# Reading the interface of a minibinder against an Spx/MgsR regulator

The target is a transcriptional regulator of the Spx/MgsR family from Bacillota, possibly a single domain of it.

Target sequence: MLLGQVELGGKSMELIGLKKCSTCREVERLLEAQGLTYHYREINVDRPSAQELKTWYQQAGLSSTKKLVNTSGQLYRGMGLKDRWDDLSSDQQFELLATDGMLVKRPILLTDQGQVFVGPDVKAYLNQR

Starting binder, 63 residues: QDEDEKEFEELVKGNESLSDKERIERIMKVYQRARERGTPEGEKLYIRILYYYLEYLLNEKKQ

The two are predicted to dock like this:
Amino acid sequence: MLLGQVELGGKSMELIGLKKCSTCREVERLLEAQGLTYHYREINVDRPSAQELKTWYQQAGLSSTKKLVNTSGQLYRGMGLKDRWDDLSSDQQFELLATDGMLVKRPILLTDQGQVFVGPDVKAYLNQR
Amino acid sequence: QDEDEKEFEELVKGNESLSDKERIERIMKVYQRARERGTPEGEKLYIRILYYYLEYLLNEKKQ
């Protein structure tokens, strides 16, 4: 079957994170323990685009765009972004996040069924599936 | 004298032949180079550039 076929077993999840991040490594261990196939995307090398971030925001159903922000990071603090975030439009927020993956909350999991989970929701999903 | 920092500062001064969008695009290329250096000097520079970009975005809303 070469055309028109979608193989569920051929699709894999995508984990977006950092190799040095302990939470990201724990998520990798959970994925592997459950026998789930996944591709790892390094967030500071293969940065999410503004369009990807907007799409993921919508697919994850996040209550605010701040849920996509690494608020404990040095860039966030060094820029004084806490007091300025809400002065940006949502599209500007996605544009800013796309400039440096270290501004973006991790891990992010894209499932083989089109779901998106961000930060602590990733482990919650994996522990309850 | 840091060559990436000099380029950033020259772009901030402006050039009447560049649109704001073109100037910002060039600034963000300097950002990327500073990021890739992996040095303390590069880090200080790219944080400065991100702060500048934030101010640019904020002023964009003012028309």
């Amino acid at each position: 079957m070469l055309l028109g076929q979608v193989e569920l077993g051929g699709k894999s999840m995508e984990l977006i994170g950092l190799k040095k991040c302990s939470t990201c490594r724990e998520v990798e261990r959970l994925l592997e323990a459950q026998g789930l196939t996944y591709h790892y995307r390094e967030i500071n090398v293969d940065r999410p685009s503004a369009q990807e971030l907007k799409t993921w925001y919508q697919q994850a159903g996040l209550s605010s765009t701040k849920k996509l922000v690494n608020t404990s990071g040095q860039l966030y603090r060094g820029m004084g972004l806490k007091d300025r975030w809400d002065d940006l439009s949502s599209d500007q927020q996605f544009e800013l996040l796309a400039t440096d993956g270290m501004l973006v909350k991790r891990p992010i999991l894209l499932t083989d069924q089109g779901q998106v989970f961000v930060g602590p929701d990733v482990k919650a999903y994996l522990n309850q599936r | 004298q840091d060559e990436d920092e000099k380029e950033f500062e020259e772009l901030v001064k402006g050039n009447e032949s560049l649109s704001d969008k073109e100037r910002i695009e060039r600034i963000m290329k300097v950002y990327q180079r500073a990021r890739e250096r992996g040095t303390p000097e590069g880090e200080k520079l790219y944080i400065r550039i991100l702060y500048y970009y934030l101010e640019y975005l904020l002023n964009e809303k003012k028309q």

All structures and binding outcomes here are model outputs, not measurements.

The site is mostly helical. Target L75, M79, L81, L88 and L96 form a nonpolar surface, bordered by target Q74, R84, D87 and Q92. Binder helix 3 lies along this surface, while binder helix 2 meets a polar patch made of target R47, T99 and D100. Each trial mutates the parent, meaning the best binder so far, and is compared with it.

## Helix 2 and the polar patch

Trial 1 makes Q32->R in helix 2, and predicted affinity rises. The glutamine hydrogen-bonds to target R47. The longer, positive arginine instead forms a salt bridge with target D100 and a hydrogen bond to the backbone of target T99. It also brings a like charge close to target R47, but the new interactions appear to outweigh that cost. This design becomes the parent.

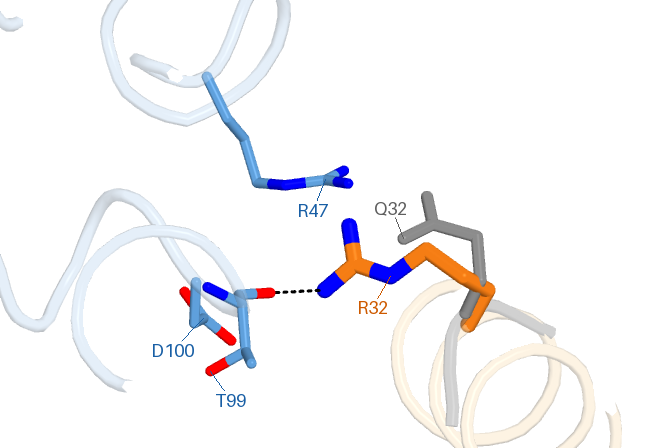
Q32->R beside target R47, T99 and D100, with the old side chain in gray, the new one in orange and target residues in blue. Dashes in these pictures mark polar contacts in a single prediction; only those that persist from model to model count as bonds in the text.

## Helix 3 and the nonpolar surface

Trial 2 combines Y53->H and L58->N, both in helix 3, and is predicted to impair binding severely. In the parent, Y53 rests against target L96 and T99, and L58 against target D87 and L88. The mutant cannot be placed reliably on the target, so there are no new contacts to read. Both replacements are more polar and probably cover the target's leucines poorly, although their effects cannot be separated. Neither is kept.

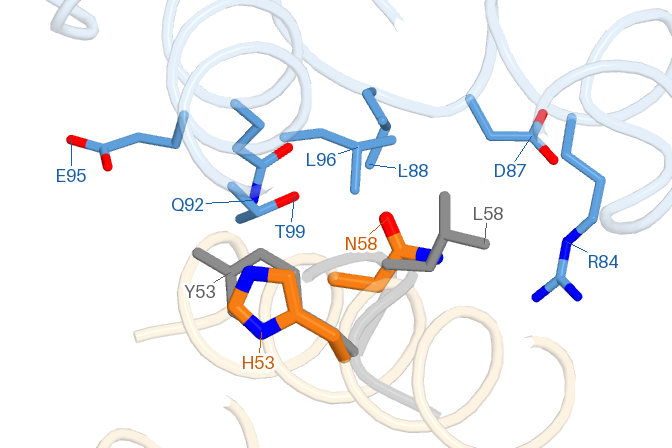
Y53->H and L58->N, with target residues including D87, L88, L96 and T99.

Trial 3 pairs R32->Q in helix 2 with L54->Q in helix 3. Predicted affinity falls sharply, and again the binding pose is uncertain. The reversion removes the arginine that reaches target T99 and D100, but the starting design has Q32 and still forms a defined interface. That points to L54, which nestles among target M79, L81, R84 and L88. An amide buried there would likely give up water without finding good hydrogen-bond partners. The parent stays.

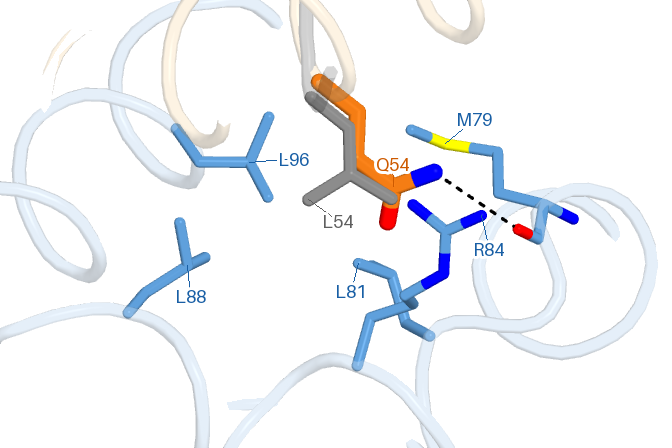
L54->Q among target M79, L81, R84, L88 and L96.

## From the binder's loop to its helices

With N15->K in a binder loop, trial 4 scores about level with the parent. Neither asparagine nor lysine holds a lasting contact with the target, so the added charge has no evident partner. Elsewhere, binder I47 settles against target L75 and binder K61 against target L88, without a noticeable benefit. The lysine is not carried forward.

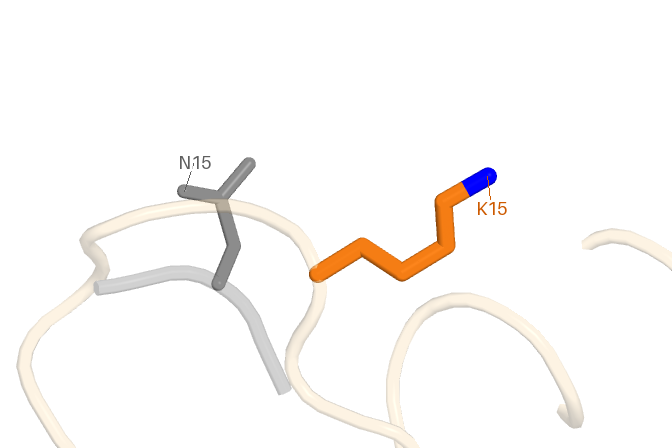
N15->K, with the old binder laid onto the new pose and no target residue close enough to draw.

Trial 5 tests Y31->H in helix 2 and leaves predicted affinity essentially unchanged. Like tyrosine, histidine offers a flat ring and a hydrogen-bonding group, and it both leans on target D100 and hydrogen-bonds to it. Binder I47 also gains contact with target L75, and binder L50 with target D100. The two rings seem able to do the same job, and the parent keeps Y31.

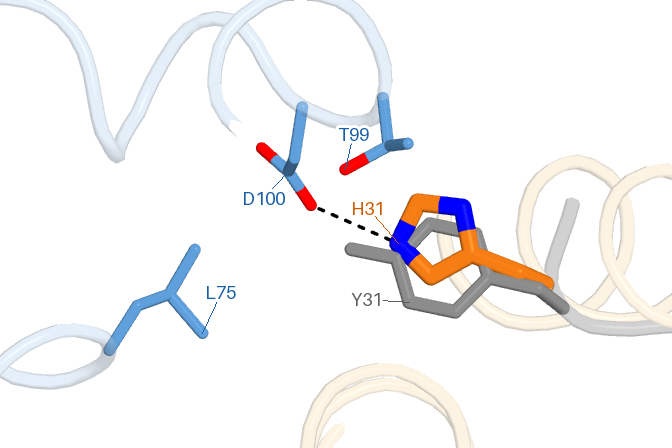
Y31->H near target L75, T99 and D100.

Trial 6 introduces I47->M and L58->I in helix 3, and the design is predicted to bind much more tightly. Binder I47 only grazes target L75 and G78, whereas the longer, flexible methionine lies against both and reaches target M79. Glycine has no side chain, so target G78 plausibly leaves room for it. I58 keeps the leucine's contacts with target D87 and L88 and adds target R84, while binder R35 comes to rest on target L75.

Closer nonpolar packing is a reasonable explanation, but neither mutation is tested alone, so the credit belongs to the pair. Both join R32 in the new parent.

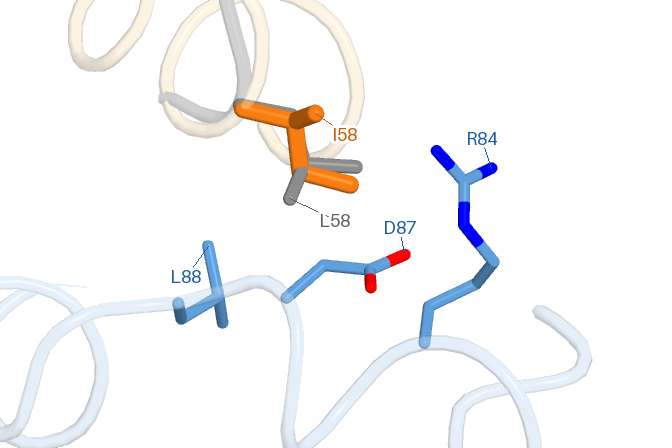
L58->I beside target R84, D87 and L88.

In trial 7, E36->A in helix 2 is expected to have little effect on affinity. Neither side chain engages the target steadily. Alanine suits a helix, and removing the glutamate's charge breaks no interaction with the target, which may be why the exchange matters so little. It is not adopted.

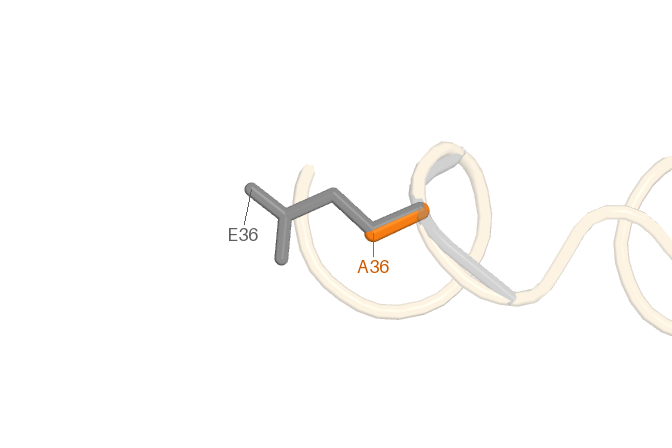
E36->A, with no target residue near enough to be shown.

## The end of helix 3 and the target loop

Trial 8 makes K61->R near the end of helix 3, and predicted affinity holds steady. Lysine hydrogen-bonds to the backbone of target D87. Arginine's broad guanidinium group bonds to the backbone of target D86, D87 and L88, and the side chain lies along target D87, L88 and S89. Meanwhile, binder L57 loses contact with target L96. That loss may offset the gain, or hydrogen bonds at this edge may merely replace bonds to water. K61 stays.

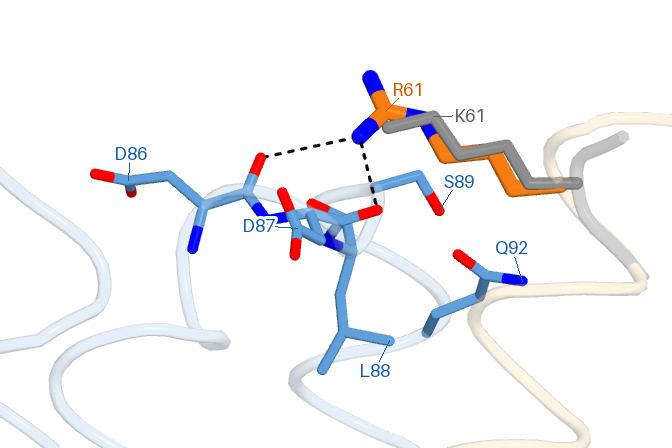
K61->R alongside target D86, D87, L88, S89 and Q92.

Trial 9 combines E55->Q with K61->R, both in helix 3, and scores much like the parent. Neutral glutamine gives up the salt bridge between binder E55 and target R84 and only brushes that residue. R61 makes the same contacts as in trial 8. Since R61 alone changes little, the salt bridge appears dispensable in this setting. Neither mutation is retained.

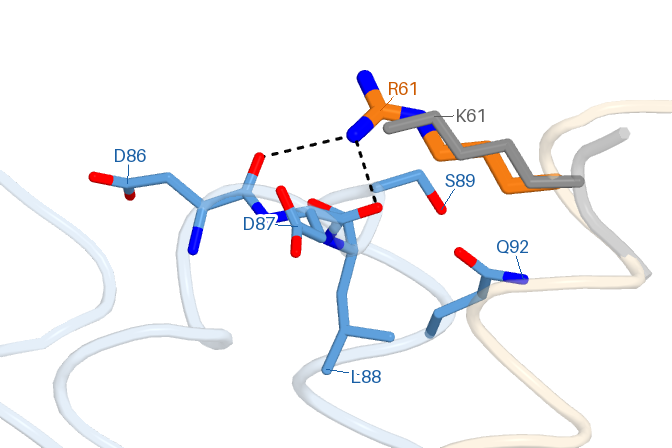
K61->R in trial 9, with target D86, D87, L88, S89 and Q92.

Trial 10 brings together V12->A in helix 1 and E60->K in helix 3, with no clear shift in predicted binding. Position 12 has no stable target contact before or after. At position 60, glutamate and lysine both just skim target Q92. So faint a contact with a neutral residue probably gives little reason to prefer either charge. The parent is unchanged.

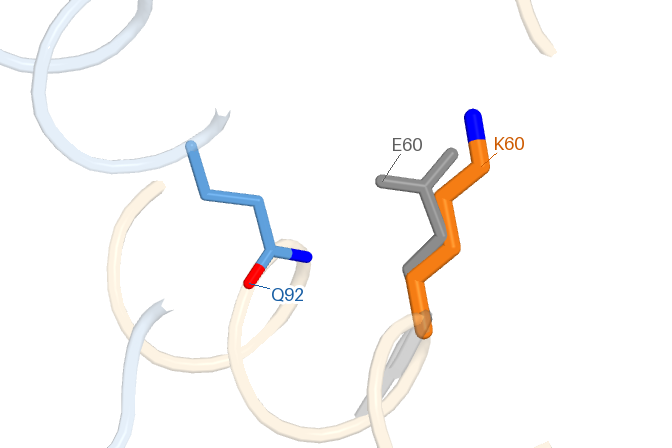
E60->K next to target Q92.

Trial 11 pairs V12->A with K61->R and is predicted to bind about as tightly as the parent. A12 again stays clear of the target. Where lysine bonds to the backbone of target D87, arginine bonds to that of target D87 and L88 and also lies against both residues and target S89. No loss elsewhere accompanies it this time, suggesting that these extra edge contacts are worth little. The pair is set aside.

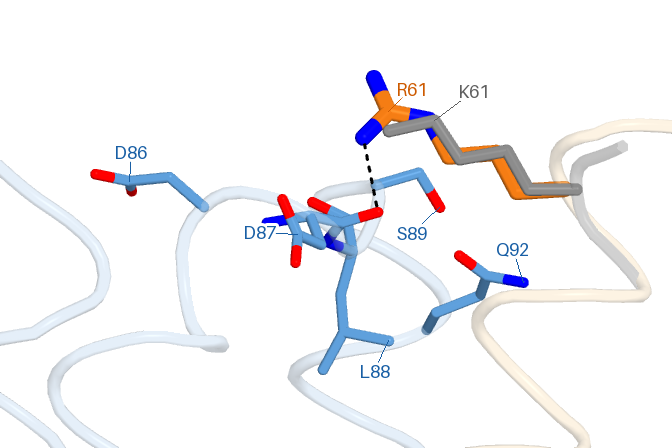
K61->R in trial 11, near target D86, D87, L88, S89 and Q92.

In trial 12, Y53->I and K61->Q in helix 3 leave expected affinity about where it was. Isoleucine hardly reaches target L96 and T99, which tyrosine covers. Q61 trades the backbone hydrogen bond to target D87 for contact with target Q92, and binder L57 slips off target L88. The contacts do not explain why these losses cost so little. The result does suggest that losing the tyrosine is not by itself enough to account for trial 2. Neither mutation is carried forward.

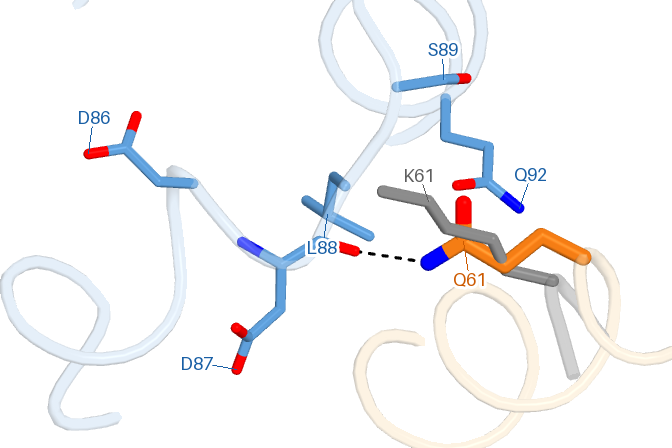
K61->Q with target D86, D87, L88, S89 and Q92.

## Helix 3 around target L75 and M79

Trial 13 makes L50->M in the middle of helix 3, and predicted affinity barely moves. Leucine contacts target L75 and M79, while methionine keeps only target M79. Binder R35 also leaves target L75. A flexible nonpolar side chain of similar size seems adequate here, perhaps because binder Y46 and M47 still cover that leucine. L50 remains.

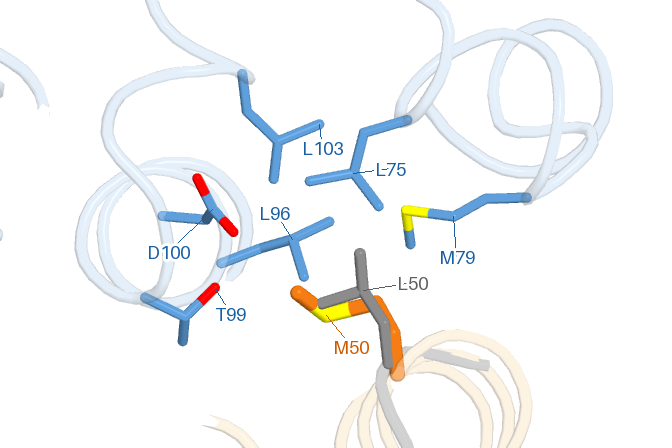
L50->M among target residues including L75, M79, L96 and L103.

The neighboring mutation Y51->F, in trial 14, is predicted neither to improve nor to impair binding appreciably. Tyrosine makes only glancing contact with target M79 and R84, and phenylalanine makes no steady contact at all. The hydroxyl therefore seems to contribute little. The parent keeps Y51.

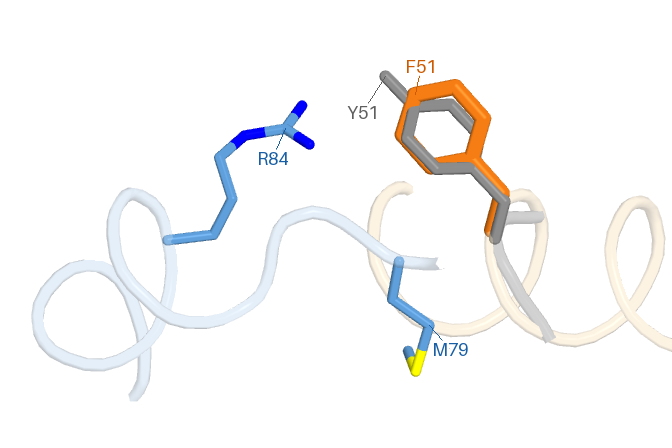
Y51->F near target M79 and R84.

Trial 15 places L50->W and L57->F in helix 3 and is expected to reduce affinity greatly. W50 keeps the leucine's contacts with target L75 and M79, reaches target L103 and hydrogen-bonds to the backbone of target L75. F57 still meets target Q92 and L96 and adds target E95, but loses target L88 and the backbone hydrogen bond with target Q92.

The rest of the interface shifts too. Binder M47 gains target Q74 and binder K61 gains target Q92, but binder M28 leaves target T99, binder R35 leaves target L75, and binder E43 loses its hydrogen bond to target Q74. One or both bulky rings may push the binder out of its fit. Both are discarded.

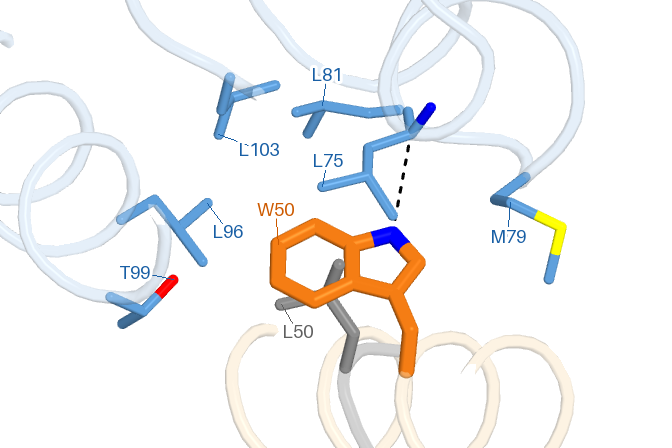
L50->W among target residues including L75, M79, L96 and L103.

With Y46->E and E60->D in helix 3, trial 16 scores far below the parent. The tyrosine ring lies on target L75, whereas glutamate finds no steady partner. Binder R35 moves from target L75 onto target D100, and the hydrogen bond from binder E43 to target Q74 disappears. D60, like E60, scarcely meets target Q92. Uncovering target L75 is the likelier cause, although Y46->E is never tested alone. The parent stands.

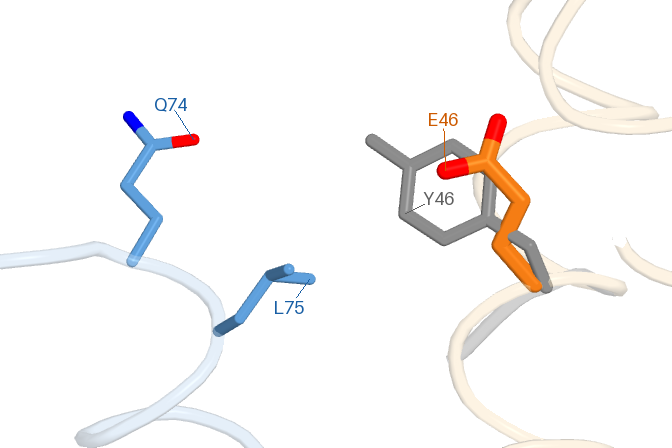
Y46->E beside target Q74 and L75.

Trial 17 combines L54->I and E60->K in helix 3, and predicted affinity is nearly unchanged. I54 keeps target M79, L81 and R84 and exchanges target L88 for L96. K60 remains only lightly in touch with target Q92, while binder R35 loses target L75 and binder L57 loses target L96. Read beside trial 3, this suggests that nonpolar character matters more at position 54 than exact branching. Neither mutation is kept.

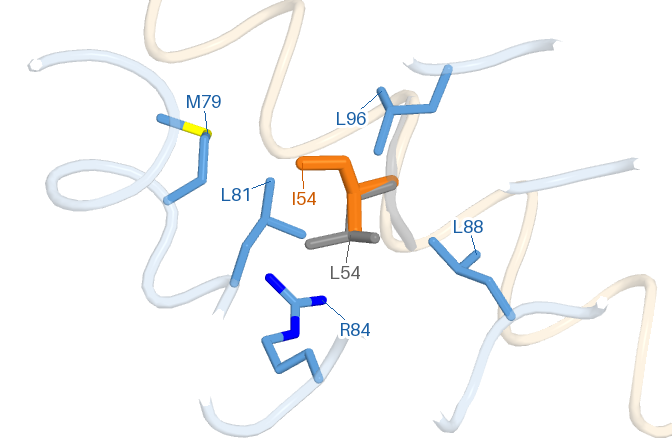
L54->I among target M79, L81, R84, L88 and L96.

## The whole interface

The best design is that of trial 6, carrying Q32->R, I47->M and L58->I. It is predicted to bind much more tightly than the starting binder, and its interface is modelled with confidence.

Final sequence: QDEDEKEFEELVKGNESLSDKERIERIMKVYRRARERGTPEGEKLYMRILYYYLEYLINEKKQ

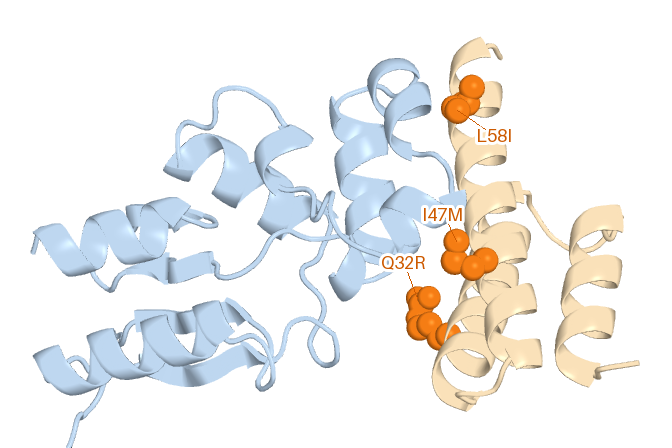
The final complex, with the target in pale blue, the binder in pale orange and the side chains that differ from the start as orange spheres.

The predictions favor a continuous nonpolar face on binder helix 3. Binder Y46 lays a ring on target L75, and binder M47 reaches across target L75, G78 and M79. Medium-sized nonpolar side chains suit binder positions 50, 54, 57 and 58, covering target M79, L81, L88 and L96. Leucine or methionine serves at 50, leucine or isoleucine at 54, and leucine at 57, while isoleucine at 58 is favored together with M47.

On binder helix 2, the predictions accept tyrosine or histidine at 31 to hydrogen-bond with target D100, and prefer arginine to glutamine at 32. The reason for that preference is uncertain: in the final model R32 rests against target R47, and it is binder R35 that forms the salt bridge with target D100.

Binder positions 12, 15, 36, 51, 55, 60 and 61 tolerate the changes seen in the neutral trials, and extra hydrogen bonds from position 61 bring no predicted gain. What the predictions disfavor, always in paired mutations, is putting polar or charged side chains on the nonpolar face of helix 3, or crowding it with large rings at 50 and 57.